Researcher: The target is a ferritin Dps family protein from Sulfobacillus: MSLRATRIEMPASTREQVVTLLNQRVAEVTDVWMQIKLAHWNVRGPHFQAYHTLFDTLADHLLEAQDALAERAATLGGEAGMPLGQMAQMANGPTWPMGVRQDRQVIILVADRLSHIANRIRQDIDETAAWGDAGTADLLTEISRQLDHDLWLVEAHGEA

The starting minibinder is: SMLEEELEFDEEKFARLKARRESSLEKAKTAGGGKREELEELAVMNERRMIRVARIIRETKVRIAEQQ

Predicted starting complex, target first:
Amino acid sequence: MSLRATRIEMPASTREQVVTLLNQRVAEVTDVWMQIKLAHWNVRGPHFQAYHTLFDTLADHLLEAQDALAERAATLGGEAGMPLGQMAQMANGPTWPMGVRQDRQVIILVADRLSHIANRIRQDIDETAAWGDAGTADLLTEISRQLDHDLWLVEAHGEA
Amino acid sequence: SMLEEELEFDEEKFARLKARRESSLEKAKTAGGGKREELEELAVMNERRMIRVARIIRETKVRIAEQQ
Repeated sequence: MSLRATRIEMPASTREQVVTLLNQRVAEVTDVWMQIKLAHWNVRGPHFQAYHTLFDTLADHLLEAQDALAERAATLGGEAGMPLGQMAQMANGPTWPMGVRQDRQVIILVADRLSHIANRIRQDIDETAAWGDAGTADLLTEISRQLDHDLWLVEAHGEA
Repeated sequence: SMLEEELEFDEEKFARLKARRESSLEKAKTAGGGKREELEELAVMNERRMIRVARIIRETKVRIAEQQ
């Protein structure tokens, strides 16, 4: 990996590790975003209107997270992101089961995908802090709080 | 309501970002060289996020008013 020079006081080896992690999460967040859009477009059933709106809000939050992760990678001297085909190869979470449209099933799938990425981001806080990048740990903490809040909303809807 | 819950969460998020920006800038006053630069960059990062959240808060308030 070739980093651009920066006046930020952080070792290049640390910046390389952080940029690699951030780009991995850009790919994973993008994958979850697409799955939430699949849920948003295809959900049917008695809770359609509530879930249709909720999933749109979740997708907006995932795009905000994607942008923040990518911009931090660029700030540290990295090349942010990668082409969509490579993102698909890098995403290691569960795949979306096509054909599932019932609202009670869809909401469970959405909760599982959110918890997966939320748990990955939460672990990243500890790793980036241990590597000495408090700024990235702070960014990830805010993303984690947003994802935990979103998961709470999804789980609350699913219990109805 | 869902919009009112979102507004409360976003207002708390804005307050946290503001506090972090202020803390970084305060620490930067007594830091030197590359440490000052890192603290100032963290403040810039949080300021950009504050601006985005403030816009979202304004939009959410408009939507709440339209429902009433």

Modeller: All structures and binding effects here come from computation, not measurement.

Researcher: The binder's Glu5 rests against target Trp152, and its Phe9 against target Gln146 and His149. What's the likely effect of E5N with F9Q?

Modeller: Likely a loss in binding, so the starting design remains the incumbent. The variant cannot be placed reliably on the target. Losing the aromatic ring may matter, but the two replacements are not separated.

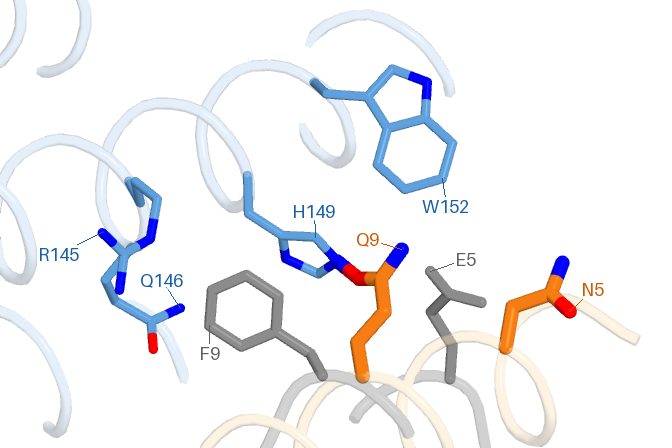
E5N and F9Q near target Gln146, His149 and Trp152, with old side chains gray, new ones orange and target residues blue. Dashes in these pictures mark polar contacts in a single prediction; the text counts only contacts that most of the models share.

Researcher: Binder Arg20 forms salt bridges with target Asp138 and Glu142, close to target Arg145. Does R20K leave binding intact?

Modeller: Yes, and predicted binding improves, making this the incumbent. Lys20 keeps both bridges and also lies against Glu142. The smaller cationic group probably serves these acids with less repulsion from Arg145. Hydrogen bonds also appear from binder Lys13 to target Gln146, and between the backbones of binder Gly34 and target Glu9.

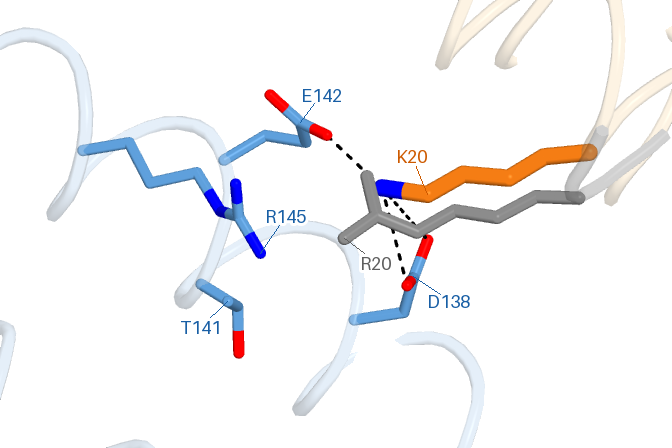
R20K beside target Asp138, Glu142 and Arg145.

Researcher: In the binder's second helix, Glu38 and Glu41 touch target Ile8, and Glu41 also meets target Thr75. Is E38L with E41R worth it?

Modeller: Probably not; binding is predicted to fall sharply. No dependable bound arrangement emerges. Removing two acids and adding a positive charge may be unfavorable near target Arg72.

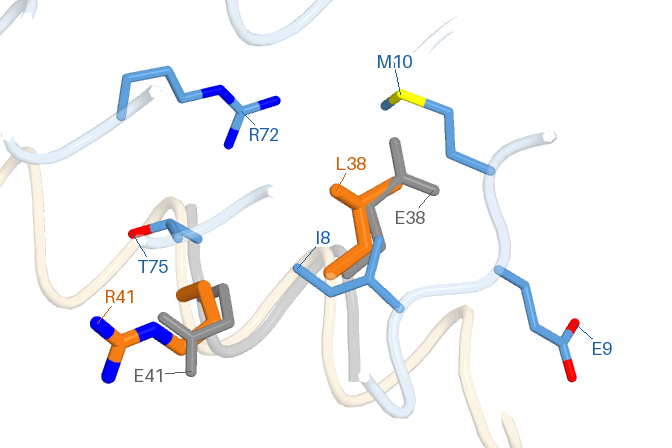
E38L and E41R near target Ile8, Arg72 and Thr75.

Researcher: Binder Arg16 pairs with target Glu142 and lies along target Arg145, while binder Glu38 touches target Ile8. Does R16G with E38H leave binding unchanged?

Modeller: No, modelled binding goes far down, and the binder's placement is uncertain. Glycine cannot make the salt bridge and may loosen the first helix, though losing the acid at 38 could also contribute.

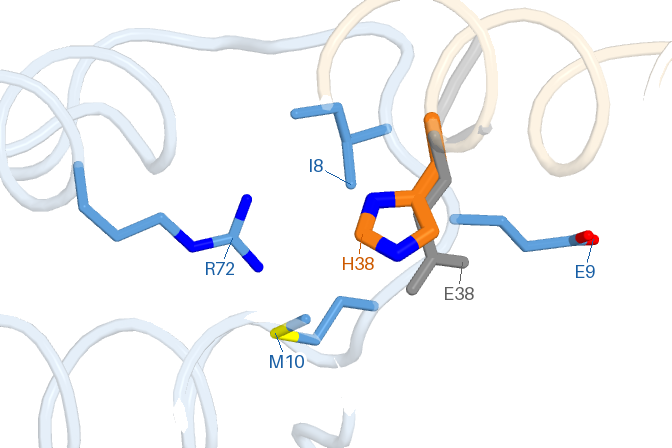
E38H laid onto the incumbent's pose, near target Ile8, Glu9 and Arg72.

Researcher: Binder Lys20 bridges target Asp138 and Glu142. What's the likely effect of K20N?

Modeller: Likely weaker binding. Asn20 only hydrogen-bonds to Asp138, and binder Lys13 loses its bond to target Gln146. A short, neutral amide seems a poor substitute for a charge reaching both acids.

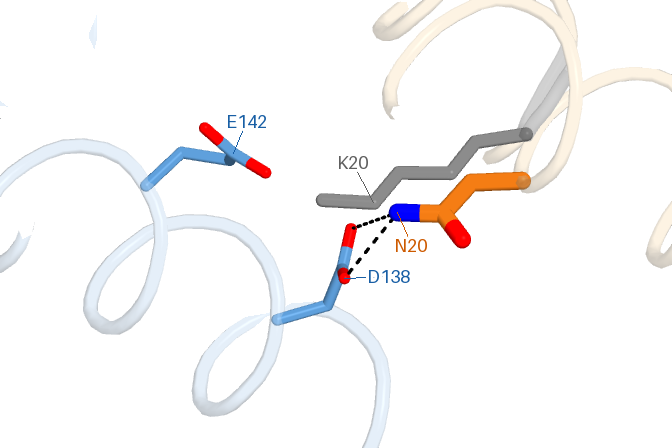
K20N beside target Asp138 and Glu142.

Researcher: Binder Glu41 sits against target Ile8 and Thr75, whereas binder Glu59 has no lasting partner. Does E41A with E59K leave binding intact?

Modeller: Yes, and a large gain is predicted, so both join the incumbent. Ala41 only grazes its neighbors, while Lys59 forms salt bridges with target Asp56 and Asp60. Contacts also appear elsewhere, including binder Phe9 with target Arg145. Reversing the charge opposite an acidic patch is a plausible cause, but neither replacement is seen alone.

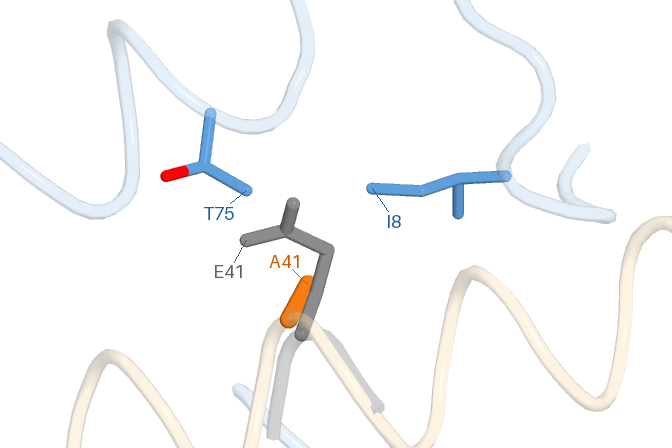
E41A beside target Ile8 and Thr75.

Researcher: Binder Ile56 covers target Asp60 and His61, and binder Lys59 pairs with target Asp56 and Asp60. Would I56G with K59H be worthwhile?

Modeller: Probably not; a steep fall in binding is predicted. Neither new residue keeps a stable hold on the target. The cost may combine lost packing, lost salt bridges and a helix made more flexible by glycine.

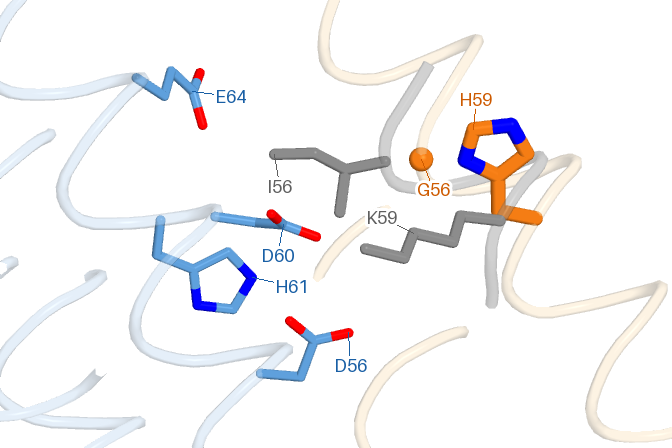
I56G and K59H near target Asp56, Asp60 and His61.

Researcher: Binder Glu6 hydrogen-bonds to target Thr57 and touches target Leu153, and binder Ile56 meets target Asp60 and His61. Does E6K with I56M leave binding unchanged?

Modeller: No, computed binding drops greatly. Lys6 touches Thr57 and hydrogen-bonds to His61, while Met56 keeps isoleucine's partners and adds target Glu64. Those contacts don't explain the loss, although binder Met2 does slip away from target Leu153 and His157.

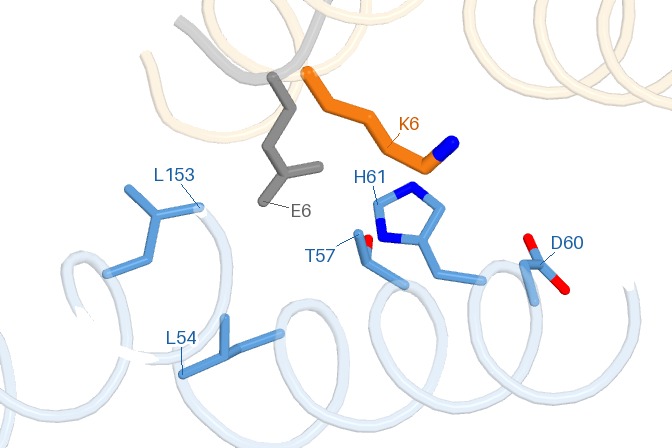
E6K near target Thr57, His61 and Leu153.

Researcher: Binder Lys20 pairs with target Asp138 and Glu142, and binder Glu38 touches target Ile8 near target Asp133. What's the likely effect of K20S with E38D?

Modeller: A loss in binding is expected. Ser20 hardly reaches Asp138, while Asp38 keeps Ile8 and gains a salt bridge with target Arg72. Given K20N, the missing lysine is the likelier cause, though this design doesn't isolate it.

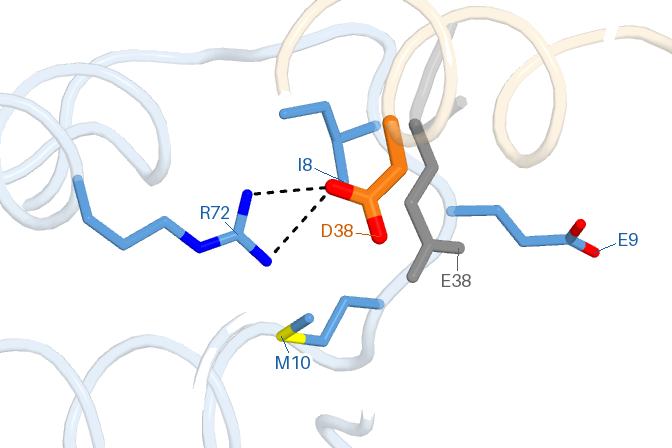
E38D near target Ile8 and Arg72.

Researcher: Binder Asp10 hydrogen-bonds to target His61. Does D10S leave binding intact?

Modeller: Yes, and it improves predicted binding, so the incumbent takes it on. Ser10 has no persistent target contact, but binder Glu6 now bonds to His61, and binder Met2 settles against target Thr53 and Leu54. The benefit may be indirect, with serine freeing the histidine for another partner.

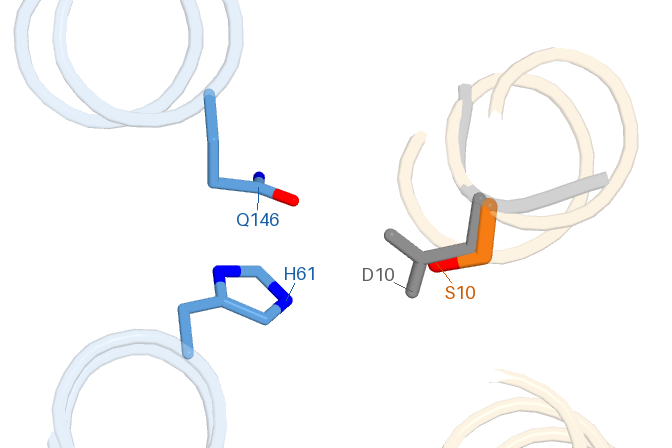
D10S near target His61 and Gln146.

Researcher: Binder Arg63 lies against target Thr53 and forms a salt bridge with target Asp56. I'm thinking about R63I. Worth it?

Modeller: Not for binding; no real change is expected. Ile63 gives up both contacts, which suggests they add little at this edge of the interface.

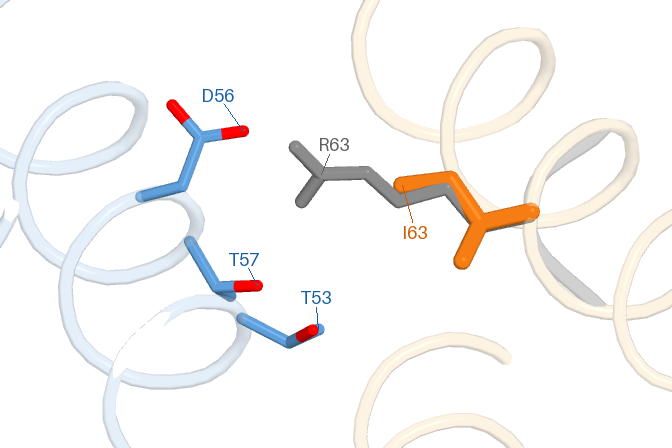
R63I near target Thr53, Asp56 and Thr57.

Researcher: Binder Glu5 hydrogen-bonds to target His149 and touches target Trp152; binder Glu6 bonds to target His61 and touches target Thr57. Does E5P with E6D leave binding unchanged?

Modeller: Yes, about unchanged in the prediction. Pro5 still meets Trp152, and Asp6 takes over the hydrogen bond to His149. Proline is probably tolerated because it sits near the start of the helix.

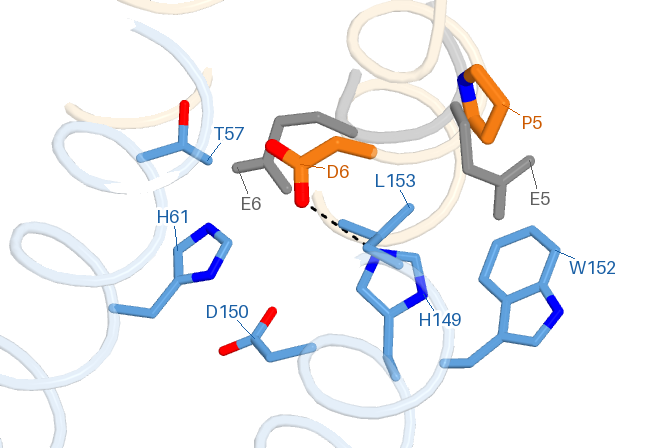
E5P and E6D near target His61, His149 and Trp152.

Researcher: The incumbent still has Arg63 against target Thr53 and Asp56. What's the likely effect of R63V?

Modeller: Likely no real change. Val63 makes no lasting contact, again suggesting that this salt bridge is dispensable, perhaps because binder Lys59 already engages Asp56.

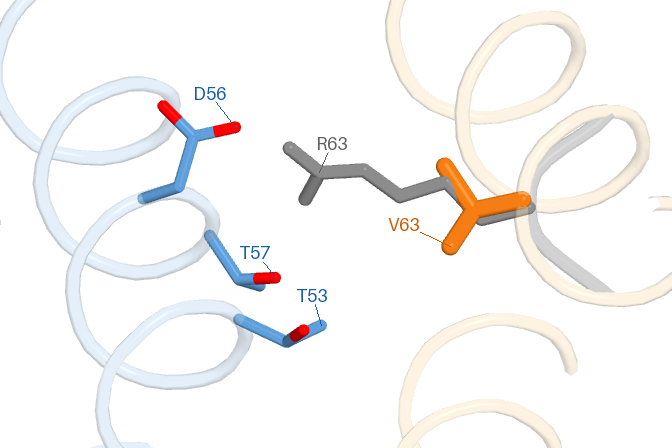
R63V near target Thr53, Asp56 and Thr57.

Researcher: Binder Arg52 forms salt bridges with target Glu64, Asp67 and Glu71. Does R52H leave binding intact?

Modeller: Yes, modelled binding is essentially untouched, and the incumbent stays. His52 merely rests against Glu64, so the contacts don't explain the tolerance. Binder Arg48 and Arg49 may supply enough positive charge nearby.

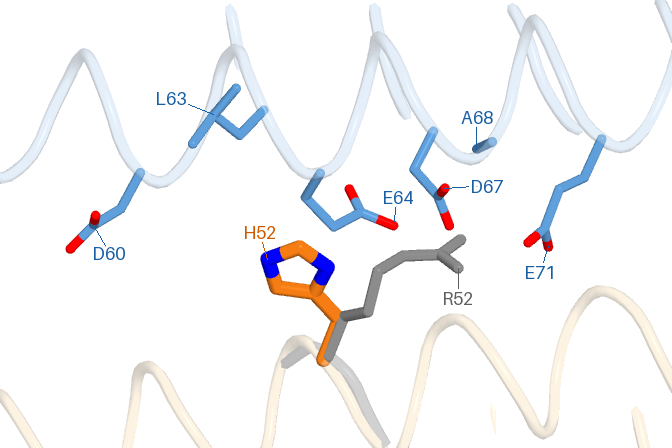
R52H beside target Glu64, Asp67 and Glu71.

Researcher: Binder Glu6 touches target Thr57 and hydrogen-bonds to target His61. Is E6D worth making alone?

Modeller: Not for binding, which is expected to stay level. Asp6 keeps both interactions and remains near the like charge of target Asp150, so the shorter acid apparently does the same job.

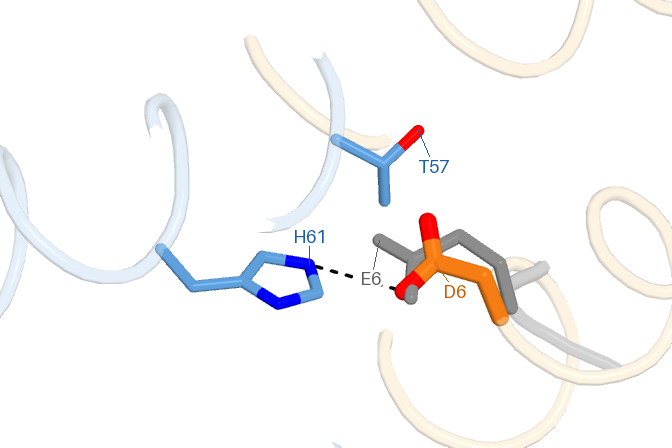
E6D beside target Thr57 and His61.

Researcher: Binder Phe9 nestles against target Arg145, Gln146 and His149. Does F9S leave binding unchanged?

Modeller: No, predicted binding goes down. Ser9 just brushes His149. It is probably too small to cover the surface that the flat ring buries.

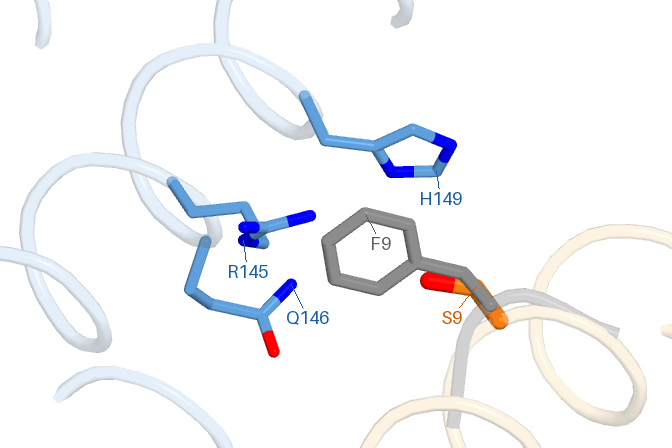
F9S beside target Arg145, Gln146 and His149.

Researcher: With binder Phe9 still on that same patch, what's the likely effect of F9T?

Modeller: Likely a loss in binding. Thr9 contacts only target His149, and binder Glu5 loses touch with target Trp152. The extra methyl group apparently cannot stand in for a broad ring.

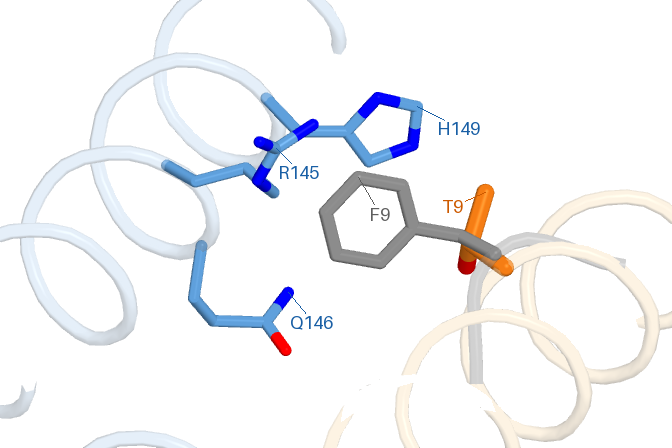
F9T beside target Arg145, Gln146 and His149.

Researcher: Binder Glu5 hydrogen-bonds to target His149 and leans on both it and target Trp152. Does E5D leave binding intact?

Modeller: Yes, computed binding is much the same. Asp5 keeps the hydrogen bond but loses the packing. Together with the proline design, this suggests a permissive position.

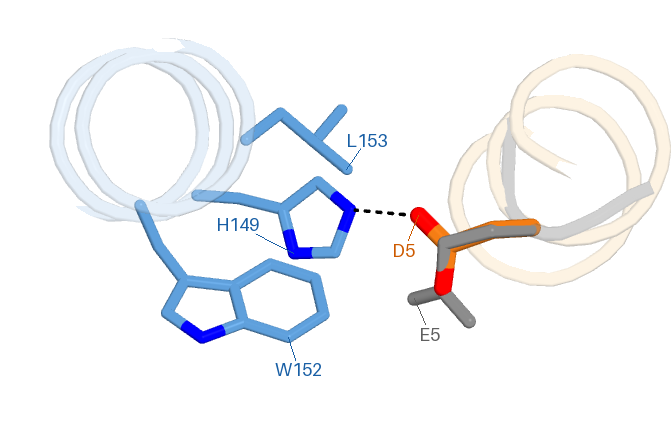
E5D near target His149, Trp152 and Leu153.

Researcher: Binder Arg16 pairs with target Glu142 alongside target Arg145, and binder Val53 grazes target Glu64. Is R16P with V53L worth it?

Modeller: Probably not; binding is predicted to fall a long way. Neither new residue holds a target contact, and binder Lys13 and Lys20 lose their salt bridges to target Glu64 and Glu142, respectively. A mid-helix proline plausibly distorts this stretch, though the leucine may share the blame.

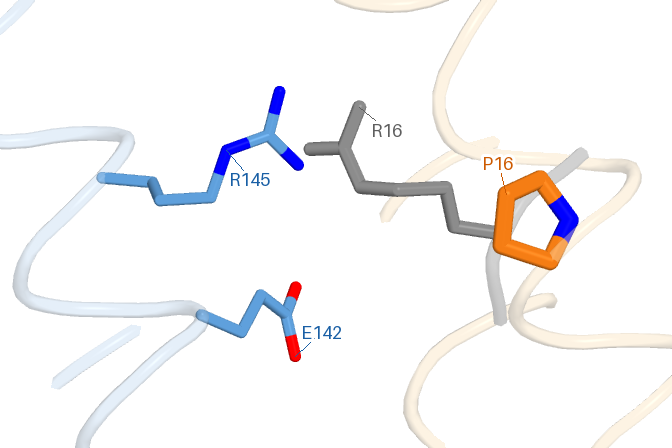
R16P near target Glu142 and Arg145.

Researcher: Which design comes out best overall?

Modeller: The incumbent carrying D10S, R20K, E41A and E59K, which is predicted to bind far better than the start: SMLEEELEFSEEKFARLKAKRESSLEKAKTAGGGKREELEALAVMNERRMIRVARIIRKTKVRIAEQQ

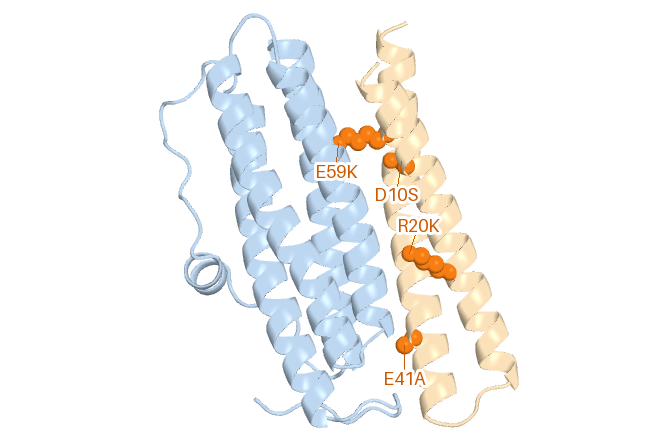
The final complex, with the target pale blue, the binder pale orange and the side chains from D10S, R20K, E41A and E59K as orange spheres.

Researcher: What does this target want from a binder?

Modeller: The predictions favor positive side chains facing its acidic patches, supported by hydrophobic packing. The clearest cases are on the binder's first helix: a broad ring at 9 against target Arg145, Gln146 and His149, and lysine at 20 between target Asp138 and Glu142, where it outdoes both arginine and asparagine. At binder position 10, serine is preferred to aspartate.

Paired replacements give less certain support for binder Arg16 by target Glu142, an acid at 38 near target Arg72, alanine at 41, isoleucine at 56 over target Asp60 and His61, and lysine at 59 facing target Asp56 and Asp60.

Not every salt bridge appears to count, since binder positions 52 and 63 give theirs up with little predicted effect. Position 5 is also tolerant, and 6 accepts either acid. The predictions argue against small polar residues at 9, short neutral ones at 20 and the combination of E6K with I56M. They also disfavor every design that puts glycine or proline in the middle of a binding helix.